# Fitting a nanobody to an InsH transposase domain

The surface this nanobody covers is mostly helical, with aromatic side chains set among polar and charged ones. It belongs to the target, a transposase InsH N-terminal domain-containing protein from Candidatus Kuenenbacteria.

Target sequence: MQHPTDKTSKMLLTTEAELFDKLIDKNDPFRKLEKIIDFDELSEPLRECYSDIGSDGIDVAKGFKALLVQFWEDYSDREMEKALRYNIAIRWFAGFSLTEDTPDHSYFGKLRRRIGPSKLADIFNRVNAILKQYGLFGID

Starting nanobody: QVQLVESGGGLVQPGGRLRLSCAASGFTSGIRVMQWYRQSPGTERELVAAILIKLGDTDYGDSVKGRFTISRDNAKTTVYLEMNSLKPEDTATYYCSAYTLLASYWGRGTQVTVSS

Modelled complex:
Amino acid sequence: MQHPTDKTSKMLLTTEAELFDKLIDKNDPFRKLEKIIDFDELSEPLRECYSDIGSDGIDVAKGFKALLVQFWEDYSDREMEKALRYNIAIRWFAGFSLTEDTPDHSYFGKLRRRIGPSKLADIFNRVNAILKQYGLFGID
Amino acid sequence: QVQLVESGGGLVQPGGRLRLSCAASGFTSGIRVMQWYRQSPGTERELVAAILIKLGDTDYGDSVKGRFTISRDNAKTTVYLEMNSLKPEDTATYYCSAYTLLASYWGRGTQVTVSS
Repeated sequence: MQHPTDKTSKMLLTTEAELFDKLIDKNDPFRKLEKIIDFDELSEPLRECYSDIGSDGIDVAKGFKALLVQFWEDYSDREMEKALRYNIAIRWFAGFSLTEDTPDHSYFGKLRRRIGPSKLADIFNRVNAILKQYGLFGID
Repeated sequence: QVQLVESGGGLVQPGGRLRLSCAASGFTSGIRVMQWYRQSPGTERELVAAILIKLGDTDYGDSVKGRFTISRDNAKTTVYLEMNSLKPEDTATYYCSAYTLLASYWGRGTQVTVSS
């Protein structure tokens, strides 16, 4: 039998999903992005750039989403490091859990070099075209 | 008013060099990427070079690697294409483009002709 008034039990039942749900506005642009765009599908062509990622530990979709945020916010690598570490909406969007370590600034430059600026621009243009179609523009 | 203005095109002999410039003005959103494309009659437009304006990362088409260099000025409003060891195959109209989060923008192009 559940004891919904038991403060200790309620705290133990609070999940990461519930915390993100409470902390991130339901109308936040990143929530809309996640619903509209299949990031697993978009990042699939990049898997070849990750051929030796087995030791890296960061999924290709997480890395791609982090770069997308970097482009939208026009963040330097160090600003992106801070944003991913300390911004709850960005952490959620990129797919990092609340307690998961996030990459340092050197990760982003390495990833961009593996993919290439031209391929990134093409993919991000397609993302922005989709957002424009749904009335969602860049996050400035 | 958004503008991309290319300059520096012209006629040059094989083995020669040219420097193209693309000046960006009127942009209210930050430019994320600037690129050079080229097109010869009857062919598809080809990527030549790209630069991430704030981050500095560059990329090149296979046919120009080692011969062409893209760079930007300190104000990050102008990009350059240094073209060395030019070949007749490099003859094309060269276009500058700029990507913001809202759209891609294109210049009118500048002609480069490499012939004896």

Every structure here, and every verdict on whether binding rises, falls or holds, comes from computation rather than experiment. Numbering is sequential along each chain, not by an antibody scheme. Replacements are always in the binder, and each variant is built on and compared with the reference, the best design so far.

## 1. What do V33I and D57Y do?

Prediction: Computed binding goes down sharply. In the reference, V33 in CDR1 rests on target F71 and A121, while D57 in CDR2 forms a salt bridge with target R112. The variant adds bulk and removes that charge, but has no reliable pose to show which matters.

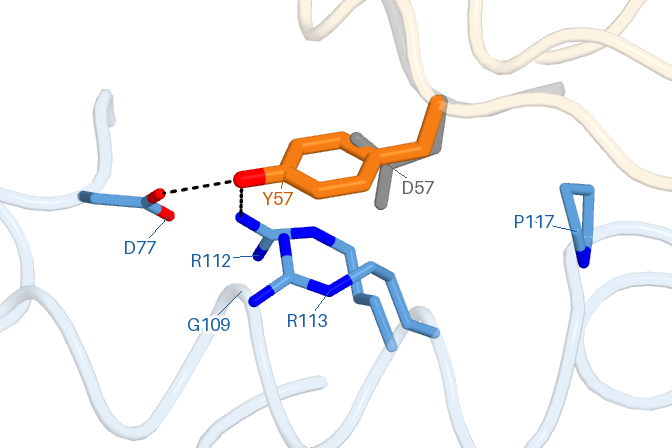
D57Y near target R112, R113 and P117, with the old side chain gray, the new one orange and target residues blue. In every panel, a dashed line is a polar contact in that particular model; the text follows the consensus of the predictions, so the two can differ.

## 2. How do S29N and K54N fare?

Prediction: The pair is tolerated, with little change. Position 29 in CDR1 makes no lasting contact either way. In CDR2, N54 gives up lysine's salt bridge to target E79 but still hydrogen-bonds to target D74, so the bridge seems dispensable.

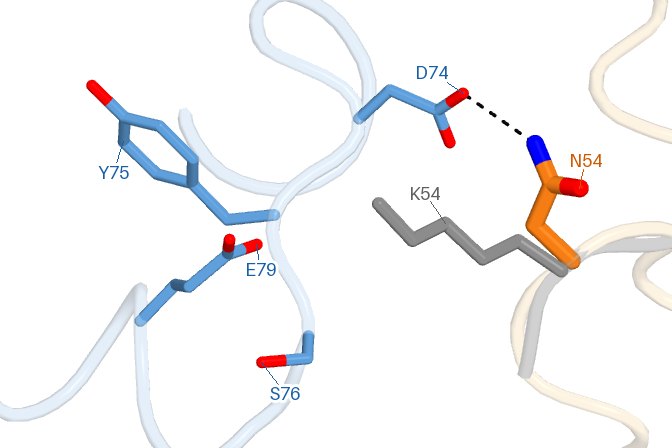
K54N beside target D74, S76 and E79.

## 3. What about L55R with Y99N?

Prediction: This is a much poorer predicted binder. L55 in CDR2 normally lies against target Q70, S76 and R112, and Y99 in CDR3 against target N125. An arginine might repel R112, but no dependable pose emerges to support that idea.

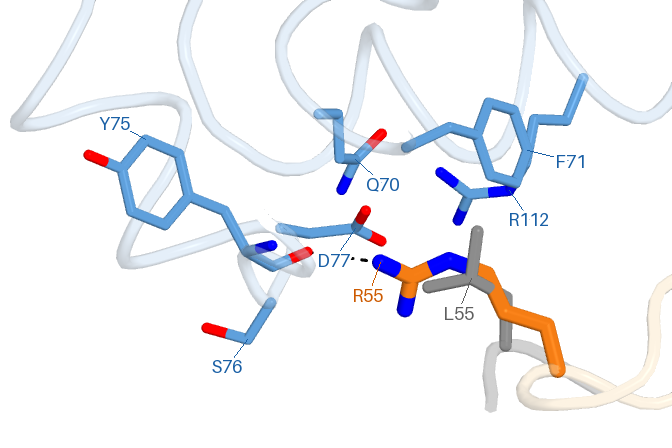
L55R among target Q70, S76 and R112.

## 4. Where do K54Y and L102I lead?

Prediction: The modelled interaction gets far weaker, with no trustworthy pose. Tyrosine puts a bulky ring where K54 meets target D74 and E79, and isoleucine reshapes CDR3's contact with target F137. Either could be responsible.

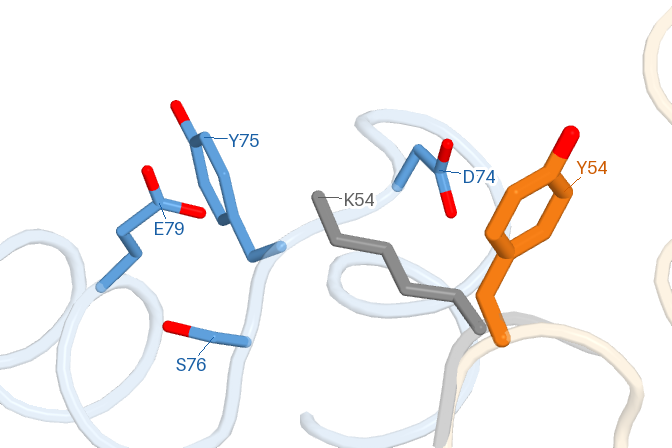
K54Y near target D74, S76 and E79.

## 5. What follows from R32L and L102S?

Prediction: The pair is very damaging in the model, and the pose is uncertain. Leucine cannot reproduce R32's salt bridge to target D74 or its hydrogen bonds to the backbone of target F71 and W72. Serine also strips away the hydrophobic side chain that meets target F137, so the effects cannot be separated.

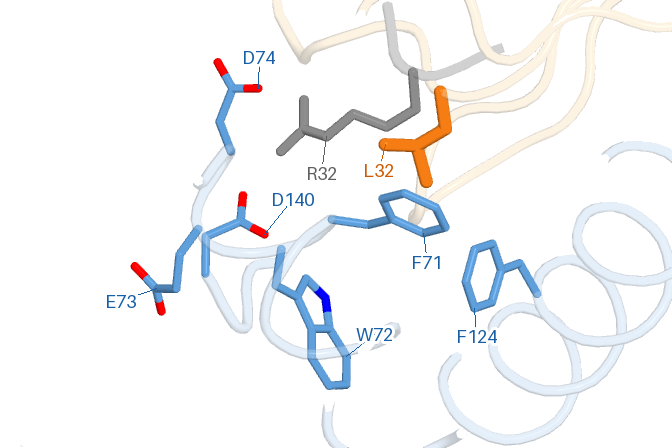
R32L beside target F71, W72 and D74.

## 6. How does D59N pair with Y99T?

Prediction: Computed binding goes down. In CDR2, N59 keeps aspartate's contact with target P117 and adds hydrogen bonds to target S118. T99, however, only grazes target A121 and N125. Lost packing at 99 or lost charge at 59 may outweigh the new bonds.

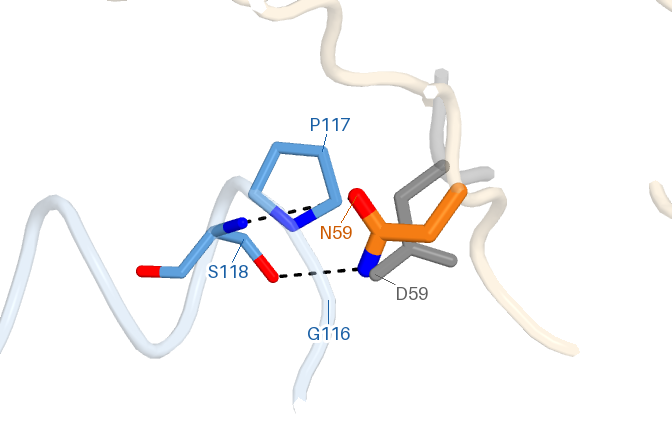
D59N next to target G116, P117 and S118.

## 7. What comes of Y99V and S104T?

Prediction: The variant is a better predicted binder and becomes the reference. Valine maintains contact with target N125 despite being smaller. Nearby in CDR3, T104 hydrogen-bonds to N125, where serine had no steady partner. A backbone hydrogen bond to target N128 also passes from binder L101 to T100. Together, the replacements may seat the loop better against this polar stretch of helix.

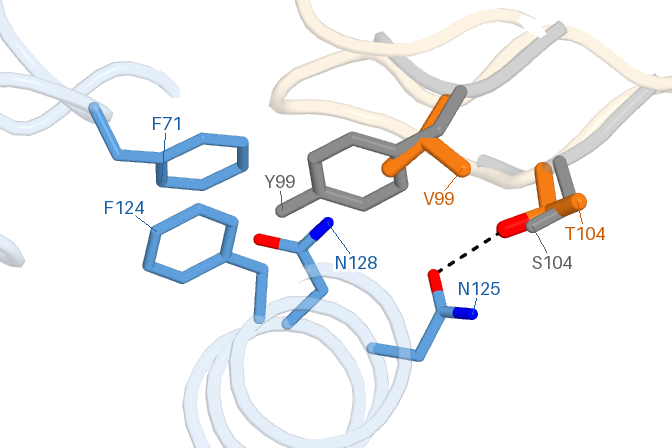
Y99V and S104T with target F124, N125 and N128.

## 8. What happens with A50I and D59N?

Prediction: The modelled interaction gets weaker. In the current reference, D59 touches and hydrogen-bonds to target S118, whereas N59 retains only target P117. The larger I50 in CDR2 still just brushes the target, and binder V99 loses target N125. The extra bulk apparently buys little.

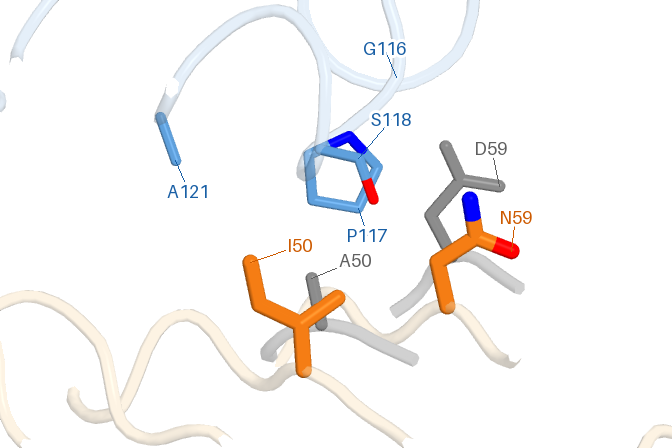
D59N and A50I near target P117, S118 and A121.

## 9. What is the effect of D57R with D59G?

Prediction: Computed binding falls steeply, and no reliable pose is found. R57 puts a positive charge where aspartate paired with target R112, while G59 has no side chain to bond with target S118. Repulsion and lost anchoring are both plausible.

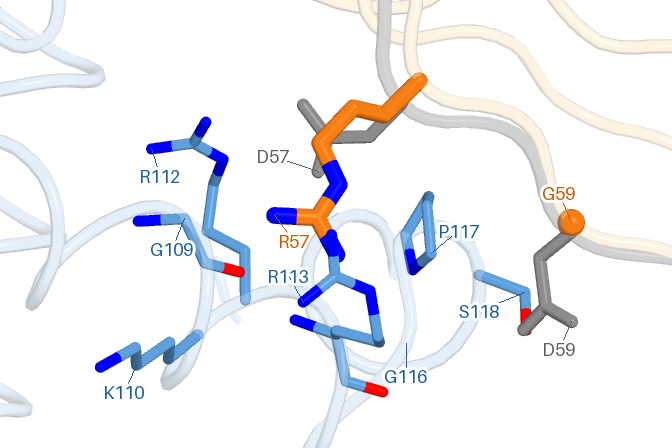
D57R and D59G laid onto the reference pose, near target R112, R113 and S118.

## 10. How do L55I and T58V compare?

Prediction: They make a much poorer predicted binder. I55 keeps target R112 but loses Q70 and S76, suggesting that branching close to the backbone suits this site badly. Position 58 only skims target P117 before and after. Packing also loosens between binder D57 and target R112, and between binder V99 and target N125.

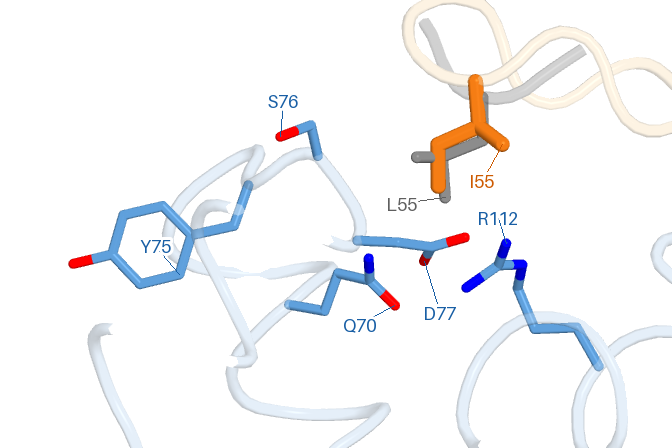
L55I among target Q70, S76 and R112.

## 11. What do L52D and D57A bring?

Prediction: The modelled interaction weakens. The salt bridge to target R112 moves along CDR2 from 57 to 52, leaving A57 with only glancing contacts. Meanwhile, leucine's packing against target P117 disappears, as do hydrogen bonds from binder R32 and K54 to the target backbone. A relocated charge seems a poor trade for that hydrophobic contact.

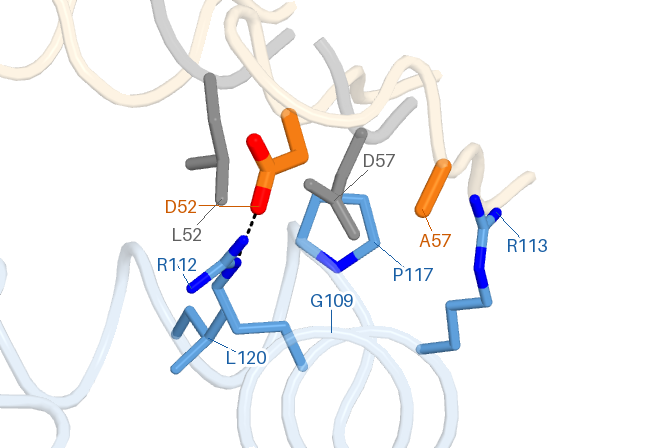
D57A and L52D around target R112, P117 and L120.

## 12. What changes with L55F and L101P?

Prediction: Computed binding goes up sharply, and both replacements are carried forward. F55 lies against target Q70 and R112, where an aromatic face can suit flat amide and guanidinium groups. In CDR3, P101 keeps target F71 and W72 and adds a backbone hydrogen bond with target G138.

Binder L52 now reaches target R112 and L120, K54 switches its salt bridge from target E79 to D74, and D57 loses its bridge to R112. Better packing may explain the gain, though neither replacement can claim it alone.

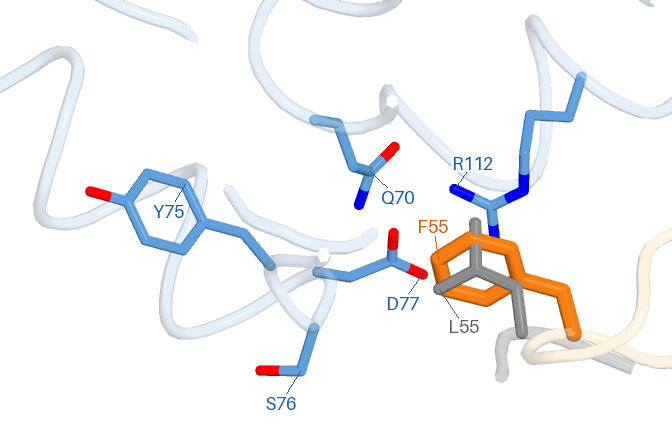
L55F beside target Q70, S76 and R112.

## 13. Where do D59T and T104I take the design?

Prediction: The combination is predicted to be highly damaging. T59 still touches target P117 and S118, and I104 still touches target N125, but the hydrogen bonds to S118 and N125 vanish. A new backbone bond from binder P101 to target N128 apparently cannot compensate.

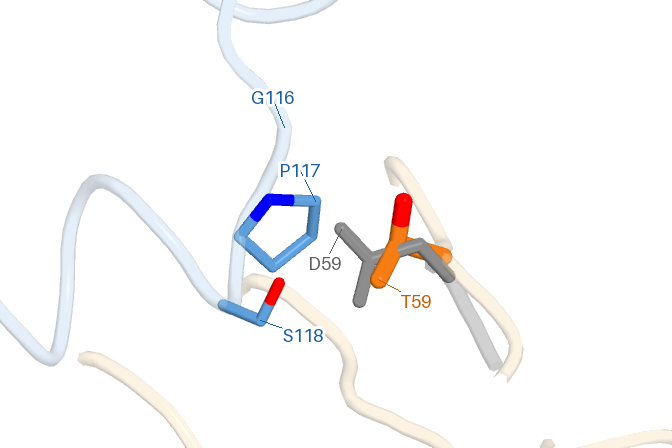
D59T near target P117 and S118.

## 14. What results from F55T and V99P?

Prediction: The modelled interaction gets much weaker. The pose shifts, with T55 trading target Q70 and R112 for R113, and P99 trading target F71 for A121. Binder R32 loses its hydrogen bonds to the target backbone. Removing the ring and constraining CDR3 could each disturb the fit.

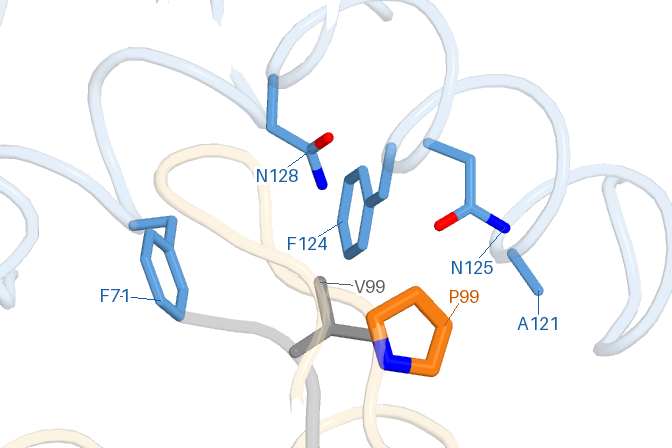
V99P with target F71, A121 and N125.

## 15. How do R32S and P101L play out?

Prediction: The pair is advantageous in the model and becomes the reference. S32 gives up arginine's salt bridge and hydrogen bonds, instead touching target F71 and F124. The restored L101 loses the bond to target G138 but contacts target L68, F71, W72 and F124. Binder F55 gains target F71, and V99 gains target F124. A smaller residue at 32 may let the binder settle more closely onto this hydrophobic patch.

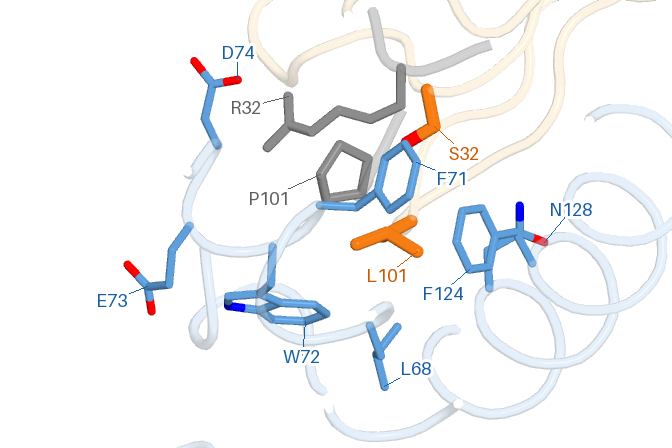
P101L and R32S around target L68, F71, W72 and F124.

## 16. What about D57G with T104I?

Prediction: Computed binding is about unchanged, and the reference stays. D57 by now only brushes the target, so glycine sacrifices little. I104 keeps contact with target N125 while losing hydrogen bonds to N125 and N128. That tolerance points toward D59T as the problem in variant 13, although the backgrounds differ.

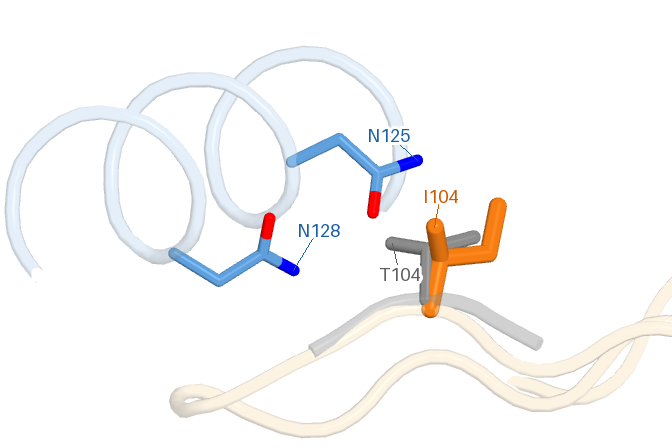
T104I beside target N125 and N128.

## What does this target want?

The best design is variant 15, a far better predicted binder than the start, with a confidently modelled interface. It carries R32S, L55F, Y99V and S104T.

Final sequence: QVQLVESGGGLVQPGGRLRLSCAASGFTSGISVMQWYRQSPGTERELVAAILIKFGDTDYGDSVKGRFTISRDNAKTTVYLEMNSLKPEDTATYYCSAVTLLATYWGRGTQVTVSS

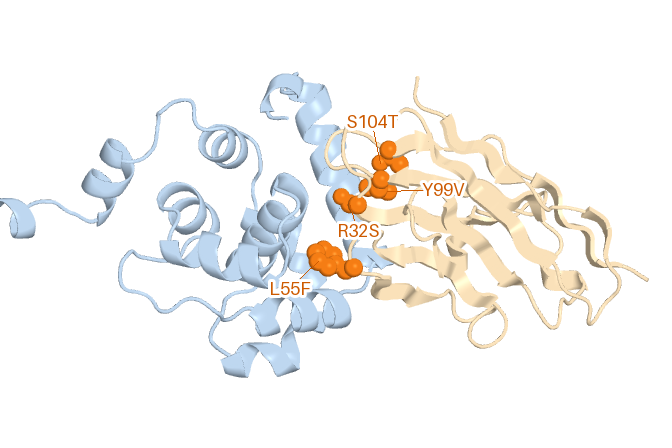
The whole final complex, with the target pale blue, the binder pale orange and side chains that differ from the start as orange spheres.

The predictions favor covering the target's F71, W72 and F124 patch with leucine at binder position 101, compact valine at 99 and small serine at 32. They also favor an aromatic at 55 against target Q70, F71 and R112, and hydrophobic L52 and V33 over target P117.

Around this core, binder D59 hydrogen-bonds to target S118, K54 pairs with target D74, and T104 and the CDR3 backbone engage target N125 and N128. Positions 54, 57 and 104 show some flexibility.

The models argue against replacing D59 or L102, putting charge at 52, or using arginine, isoleucine or threonine at 55. Each was tried only alongside another replacement, so these are cautions rather than isolated effects.